Engineer: How does a nanobody grip a surface where exposed hydrophobic side chains sit among arginines and lysines? It has to cover the greasy groups without stranding the charged ones. The target is a bacterial DUF4440 domain-containing protein.

Target sequence: MLNVLTISEMTATRAAIIGLRTNNDFIAGSKAVLIQSLKEKMANGIAHFLFIKKSGEVREAWGTLNKSLVAKYINGRGVSREVFFTTAYFDVEKGAWRSFRWESIISIL

Starting nanobody: QVQLQESGGGLVQAGGSLRLSCAASERARNALAMGWFRQGPGKEREFAAAIDWVFDKLYYADSVKGRFTISRDNDKNTVYLQMNSLKPDDTAVYYCAAVQVGPSPDGDEDDGIDYWGQGTQVTVSS

Backbone model:
């Protein structure tokens, strides 16, 4: 029997929005799970990942949501961006808070 | 060309009320969510309130919950922010923001917002 990953309510919400934006339910589910995994990695440290900008350019990012790492940069805005169907992260390369649209996630590296 | 037009800002005494409006232009009418951010003097822009058209949910920052109410008109091209019990700390430029279904005409900004308004000043005197 296959093990079933626990899907958070937020992950289901992300899948719904990604599906609406991409018109592709298979991709929507996998991208939503990928974002859940990415946020877990970022809570525990720095994650390395790819997403696609509106311009079509692929962005390679090193991001974190770890409280110890981000406390130094005092911002507080990251979580509020989820209401606009984006996920915020502290970009350690740019030294600033950034976000990506949920459908734009490509992969964790 | 302006895609989101804010109005309703102004000067008001503490304890007073204001109602902000944000009208979406033709290109911004396919919004999935709209809402408000604010930027006080010397502060970073912060989330205030939003409404989404997918789940019909309302969202508020803790700092405004119970005092601010977001609503929309029936044709989904205008949102309002009713601000009651205003405090001097609510003094800020209030920006309307929207995200849409289709491709954004704006560039490759990393904030994930498709449209920003120009902002409207709210000043709360003590």
């Amino acid at each position: 029997m296959l093990n079933v990953l626990t899907i958070s309510e937020m992950t289901a919400t992300r899948a719904a929005i990604i599906g609406l934006r991409t018109n592709n339910d298979f991709i929507a589910g996998s991208k939503a799970v990928l974002i859940q995994s990415l946020k877990e990695k970022m809570a525990n440290g720095i994650a390395h990942f790819l997403f696609i900008k509106k311009s079509g350019e692929v962005r390679e990012a090193w991001g974190t949501l770890n409280k110890s790492l981000v406390a130094k940069y005092i911002n507080g805005r990251g979580v509020s961006r989820e209401v606009f169907f984006t996920t915020a992260y502290f970009d350690v390369e740019k030294g600033a808070w950034r976000s990506f649209r949920w459908e734009s996630i490509i992969s964790i590296l | 060309q302006v895609q989101l037009q804010e109005s309703g800002g102004g000067l008001v005494q503490a304890g007073g009320s204001l109602r902000l409006s944000c009208a979406a232009s033709e290109r911004a009418r396919n919004a999935l969510a709209m809402g408000w951010f604010r930027q006080g003097p010397g502060k970073e822009r912060e989330f205030a309130a939003a409404i989404d058209w997918v789940f019909d949910k309302l969202y508020y920052a803790d700092s405004v919950k119970g005092r601010f109410t977001i609503s929309r008109d029936n044709d989904k091209n205008t949102v309002y922010l009713q601000m009651n019990s205003l405090k001097p700390d609510d003094t800020a430029v209030y920006y309307c923001a929207a995200v849409q279904v289709g491709p954004s005409p704006d560039g490759d900004e990393d904030d994930g917002i498709d449209y920003w308004g120009q902002g409207t000043q709210v000043t709360v005197s003590s």

Analyst: Every structure and outcome here is computed, with no measurement behind it. Numbering runs sequentially along each chain, without an antibody scheme. At the start, the nanobody's framework and all its CDR loops gather around the target's V83, F84 and F85. CDR2 also reaches the helix carrying target T13, I17 and L20, while CDR3 aspartates pair with target R21, K53 and R98. This design is our first parent.

Engineer: What does I to F at position 113, in CDR3, do?

Analyst: The mutant underperforms in silico and is dropped. The parent's I113 rests against target F84, but with phenylalanine the complex cannot be placed reliably. A rigid ring may fit poorly where the branched aliphatic chain sits.

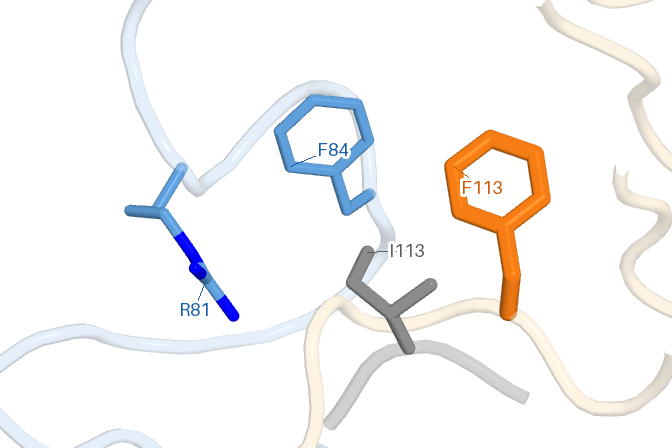
The I to F swap at position 113 near target R81 and F84, with the old side chain gray, the new one orange and target residues blue. Only one of the repeated predictions is pictured each time, with dashes for its possible hydrogen bonds; only those that persist from model to model count as bonds in the text.

Engineer: And G to S at position 35, in CDR1?

Analyst: The calculation disfavors it, so glycine stays. G35 only grazes target F84, and the serine mutant has no dependable binding geometry. I infer that there is little room there for a side chain, particularly a polar one.

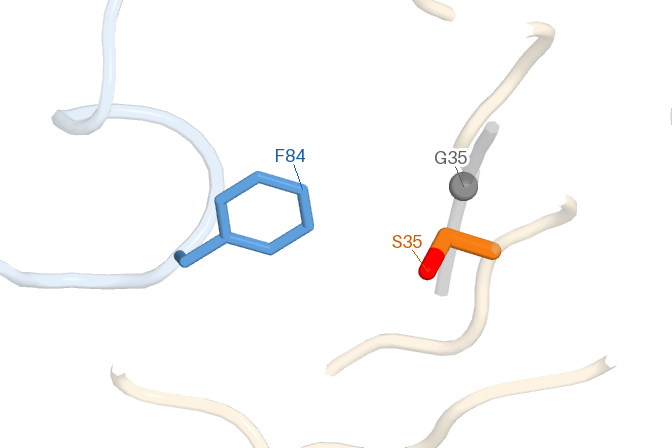
The G to S swap at position 35, with target F84.

Engineer: How about G to T at position 102, in CDR3?

Analyst: This mutant outperforms the parent in silico and takes its place. Neither residue keeps steady contact with the target, but neighbors change: binder P103 meets target R101, and the backbone of binder V101 hydrogen-bonds to target R21. Binder F55 also reaches target A16, while binder D110 loses its packing against target R98. Threonine may help indirectly by restricting the loop's shape.

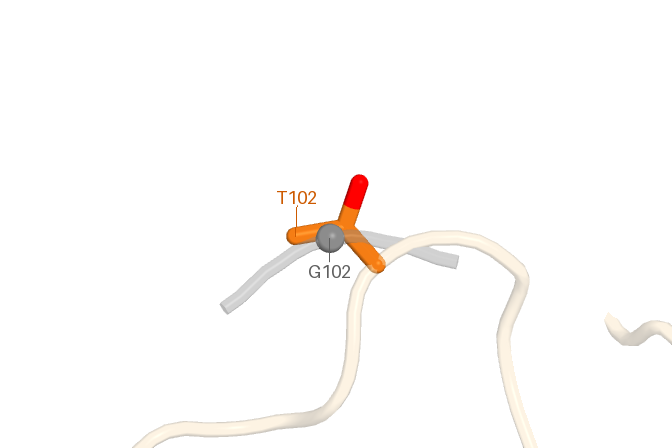
The G to T swap at position 102, with no target residue close enough to draw.

Engineer: What about L to A at position 32, in CDR1?

Analyst: It underperforms in silico, and leucine is kept. Alanine still touches target F85, as leucine does, so the contacts alone don't explain the drop. A methyl group presumably covers less of that ring.

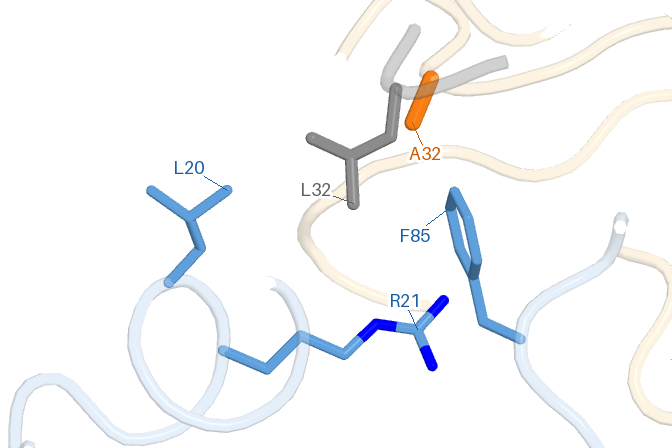
The L to A swap at position 32, with target L20, R21 and F85.

Engineer: Take V to L at position 101 with E to D at position 109, both in CDR3.

Analyst: The calculation rates them about level with the parent, which stays. Binder L101 keeps the backbone hydrogen bond to target R21 and adds packing against it and target L20. The shorter D109 still touches target K53 but loses glutamate's packing and hydrogen bond with target K54. Gains and losses may cancel.

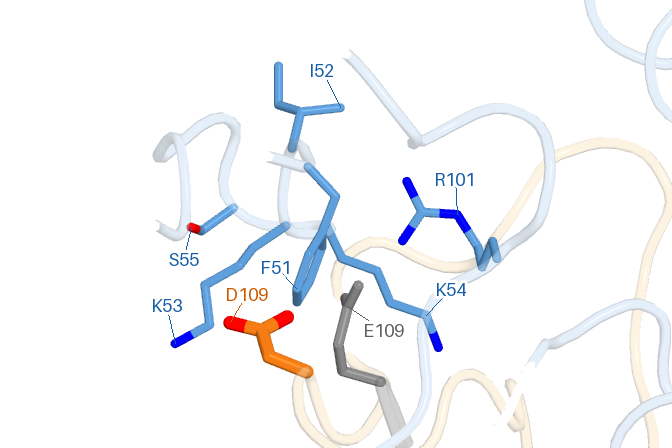
The E to D swap at position 109, with target residues including K53, K54 and S55.

Engineer: What happens with G to Q at position 35?

Analyst: It is strongly disfavored by the calculation and discarded. Glycine has no steady target contact in this parent, yet glutamine leaves the docking uncertain. As with serine, the likely trouble is a polar side chain in tight space near target F84.

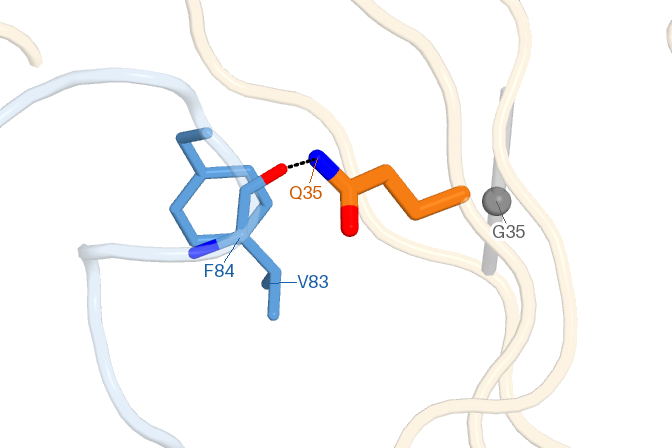
The G to Q swap at position 35, with target V83 and F84.

Engineer: And V to L at position 99 with G to K at position 112, in CDR3?

Analyst: Together they underperform by a wide margin in silico, and neither is kept. Binder V99 lies against target F84 and F85, while G112 skims target F84 and T86. The mutant yields no trustworthy arrangement. Extra bulk or positive charge near this basic surface could be responsible, but I can't separate the swaps.

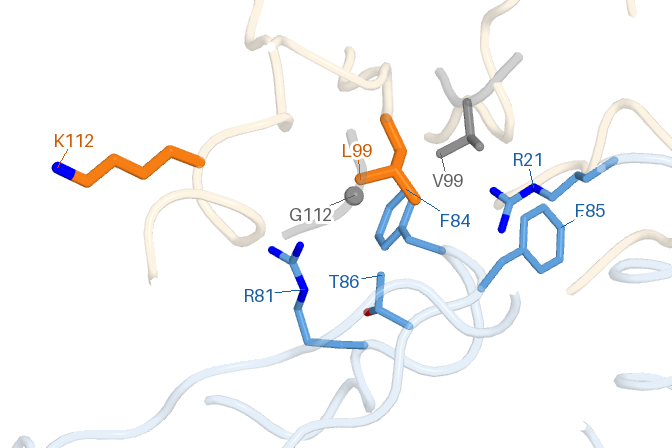
The V to L swap at position 99 and G to K at 112, with target R21, R81, F84, F85 and T86.

Engineer: How does K to R at position 57, in CDR2, fare?

Analyst: It makes no appreciable difference in silico, so lysine remains. The lysine forms a salt bridge with target E9, whereas arginine touches target L5 and hydrogen-bonds to target T13. That looks like an even trade.

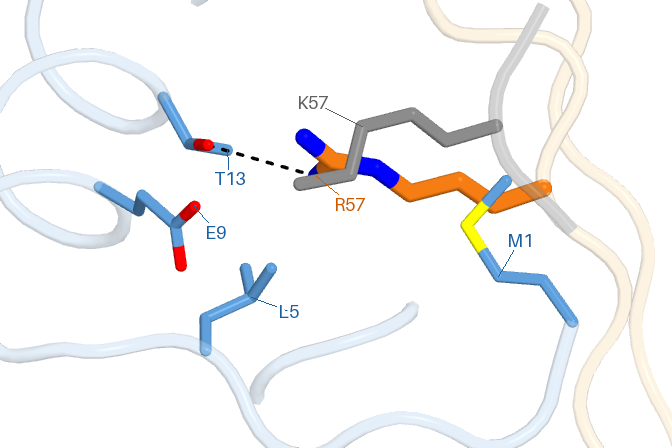
The K to R swap at position 57, with target M1, L5, E9 and T13.

Engineer: What of Q to G at position 100, in CDR3?

Analyst: The calculation favors this mutant, and it becomes the parent. Glutamine hydrogen-bonds to target R21 through its backbone, which glycine preserves while also bonding to target R101. Binder D52 and V54 now meet target F85, although binder V99 leaves it. Glycine's flexibility may let the backbone turn toward the arginines, which are good hydrogen-bond donors.

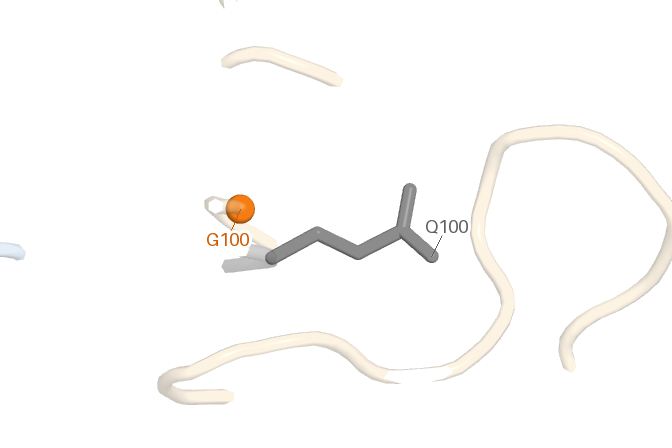
The Q to G swap at position 100, with no target residue near enough to be shown.

Engineer: Consider L to F at position 32 with E to Q at position 109.

Analyst: The pair is heavily disfavored by the calculation, leaving the parent unchanged. Binder L32 touches target F85, while E109 lies along target K53 and K54 and hydrogen-bonds to the backbone of target K54 and S55. The mutant's placement is too uncertain to read. Either the larger ring or the lost negative charge beside the lysines could matter.

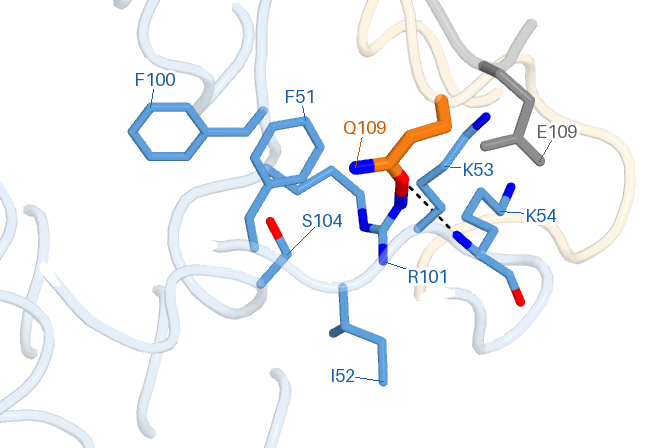
The E to Q swap at position 109, with target residues including K53, K54 and R101.

Engineer: And G to Y at position 100 with I to W at position 113?

Analyst: This mutant falls far below the parent in silico and is set aside. Y100 keeps the backbone bond to target R21 but loses the one to target R101. W113 still meets target F84 but lacks isoleucine's backbone bond to target K54, and binder A50 loses touch with F84. The large rings may distort the fit, though their separate effects are unknown.

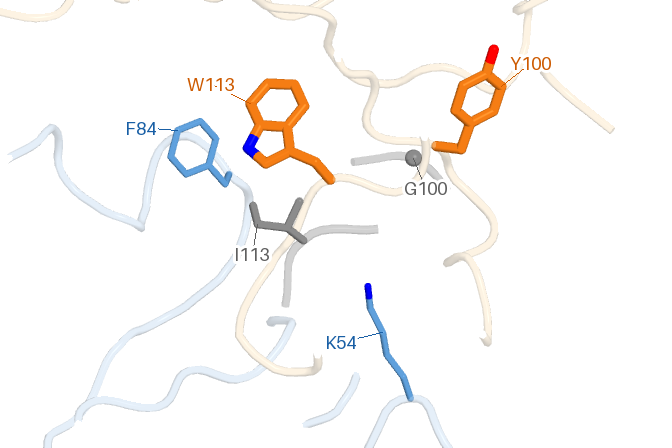
The I to W swap at position 113 and G to Y at 100, with target K54 and F84.

Engineer: What about Y to D at position 59, in CDR2, with E to D at position 109?

Analyst: The combination outperforms in silico, and both swaps enter the parent. Tyrosine leans on target V83, whereas D59 only brushes target S80 and V83. Binder A50 now meets V83, and binder A33 meets target F84. D109 retains contact with target K53 and K54 and the bond to K54's backbone, losing the one to target S55. Less bulk may allow closer seating, but neither swap alone can be credited.

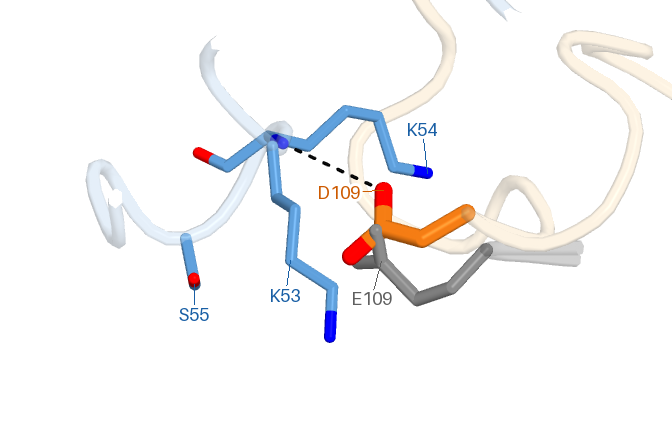
The E to D swap at position 109, with target K53, K54 and S55.

Engineer: How do G to A at position 35 and D to T at position 114, in CDR3, compare?

Analyst: They are sharply disfavored by the calculation, so neither carries forward. Alanine makes fuller contact with target F84 than glycine does, but binder A33 loses that ring. Threonine gives up aspartate's salt bridge to target R101 and finds no steady replacement. Crowding, the missing charge, or both could explain it.

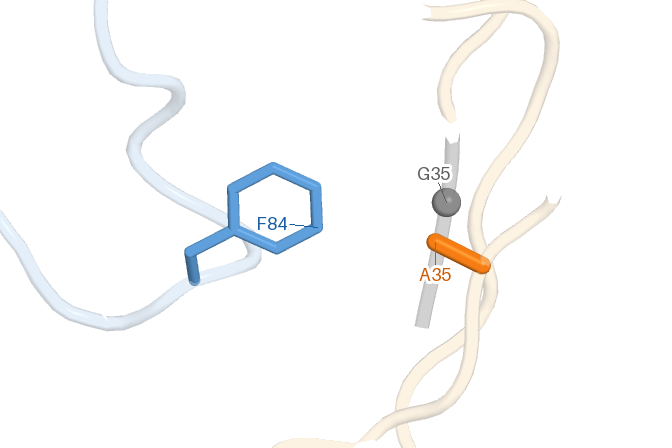
The G to A swap at position 35, with target F84.

Engineer: And L to Y at position 32?

Analyst: Tyrosine underperforms in silico, and the parent stands. Leucine now spans target L20 and F85, while tyrosine holds only F85. Binder F55 also loses F85, and a new salt bridge between binder D111 and target R81 apparently doesn't compensate. The flat ring seems a poorer match for this hydrophobic junction.

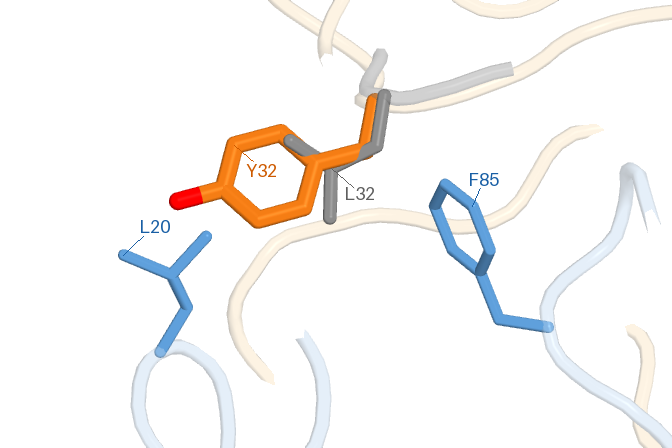
The L to Y swap at position 32, with target L20 and F85.

Engineer: What does L to K at position 32 give?

Analyst: A mutant that underperforms severely in silico and is not kept. Leucine's contacts with target L20 and F85 give way to an unresolved docking. Lysine would put a positive charge among hydrophobic groups and near target R21. With alanine and tyrosine, this suggests that size, shape and nonpolar character all count here.

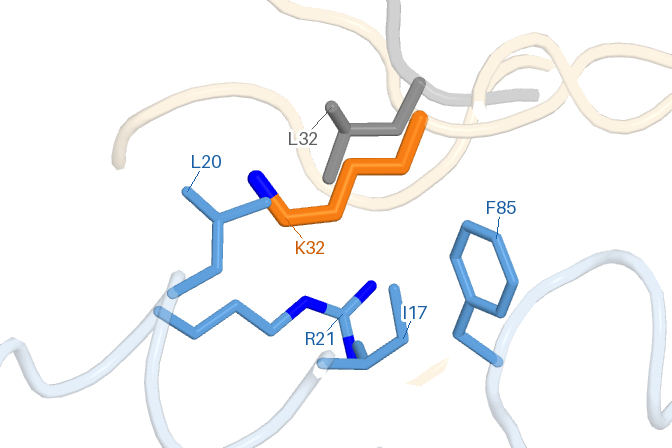
The L to K swap at position 32, laid onto the parent's pose, with target I17, L20, R21 and F85.

Engineer: How about A to K at position 50, in CDR2?

Analyst: The calculation disfavors the swap, so alanine stays. Lysine keeps alanine's contacts with target V83 and F84 and adds a hydrogen bond to V83's backbone. However, binder L32 loses target L20, and binder F37 loses target R81. The added bond may not repay fitting a long, charged chain against a greasy patch.

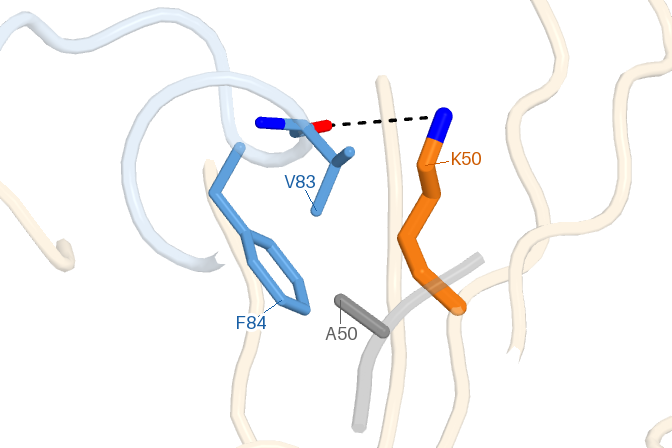
The A to K swap at position 50, with target V83 and F84.

Engineer: And A to Y at position 33, in CDR1?

Analyst: In silico it underperforms markedly, and the parent is retained. Tyrosine touches target F84 just as alanine does, but the nanobody shifts. Binder F47 loses F84, binder A50 loses target V83, and binder F37 loses target R81. The ring probably acts as a wedge.

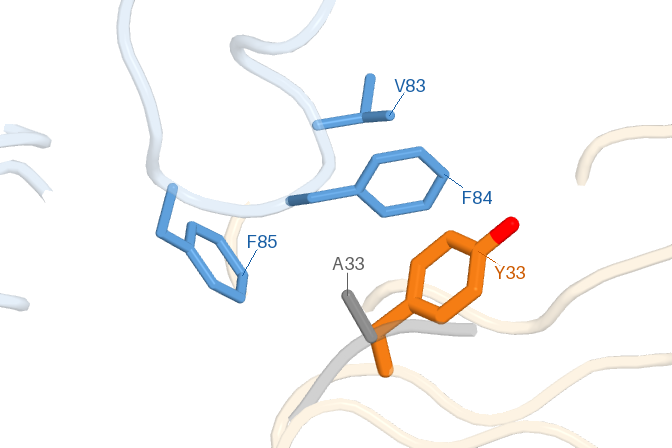
The A to Y swap at position 33, with target V83, F84 and F85.

Engineer: What about P to Y at position 103 with D to Q at position 106, in CDR3?

Analyst: This pair is disfavored by the calculation and left out. Proline touches target K54 and R101. Tyrosine keeps K54 and hydrogen-bonds to its backbone, but loses R101. Aspartate's glancing contact with K54 disappears with glutamine, and binder D111 loses its backbone bond to target S99. Lost rigidity or lost charge could each contribute.

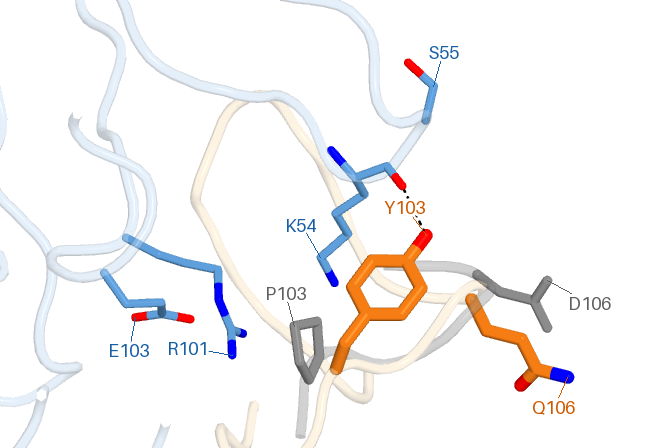
The P to Y swap at position 103 and D to Q at 106, with target K54, S55, R101 and E103.

Engineer: And D to E at position 110, in CDR3?

Analyst: The calculation is essentially indifferent, so aspartate stays. The salt bridge moves from target R98 to target K53, while packing against R98 and backbone pairing with target S99 persist. Either acid seems able to find a basic partner.

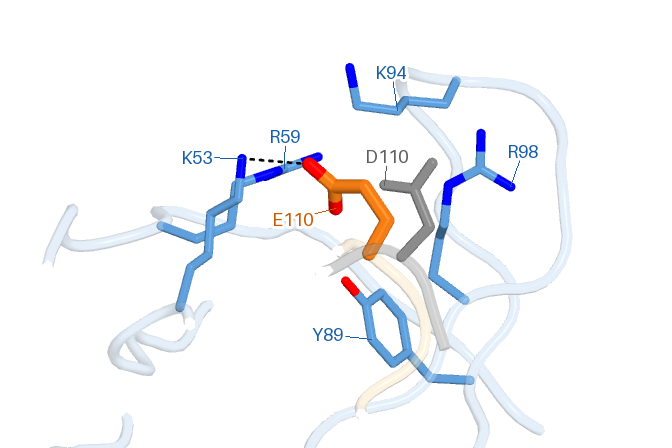
The D to E swap at position 110, with target residues including K53 and R98.

Engineer: Which design comes out best overall?

Analyst: The current parent, which carries Y to D at position 59, Q to G at 100, G to T at 102 and E to D at 109. It far outperforms the start in silico, although its predicted interface is only moderately confident and real binding is unknown.

Final nanobody: QVQLQESGGGLVQAGGSLRLSCAASERARNALAMGWFRQGPGKEREFAAAIDWVFDKLDYADSVKGRFTISRDNDKNTVYLQMNSLKPDDTAVYYCAAVGVTPSPDGDDDDGIDYWGQGTQVTVSS

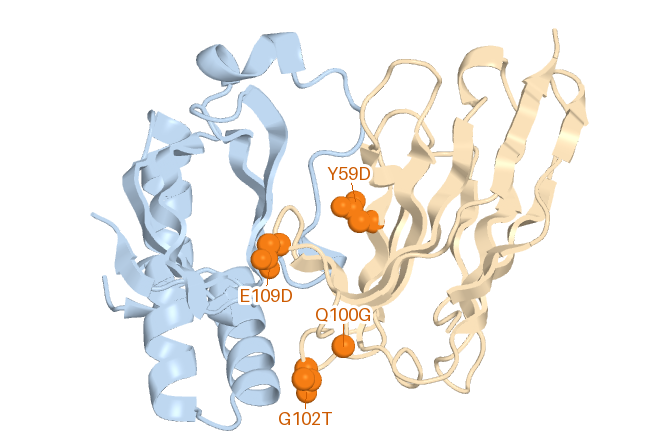
The whole final complex, with the target pale blue, the binder pale orange and side chains that differ from the start as orange spheres.

Engineer: So what does this target want from a binder?

Analyst: The predictions favor a close-fitting hydrophobic cradle for target F84, built from binder A33, F37, F47, A50, A97, V99 and I113, with glycine at 35 leaving room. Beside it, they favor leucine at 32, spanning target L20 and F85, while binder V54 and F55 cover target I17 and F85.

Along the basic edge, the preferred CDR3 has glycine at 100 and threonine at 102, which appear to act through loop shape, and offers its backbone to target R21, S99 and R101. Its acidic residues at 109, 110 and 114 meet target K53, K54, R98 and R101, with either acid tolerated at 110.

The calculations argue against aromatic rings at binder positions 32, 33 and 113, polar side chains at 35, lysine at 32 or 50, and shrinking 32 to alanine. Removing CDR3's negative charges also looks risky, though those swaps only appear alongside others.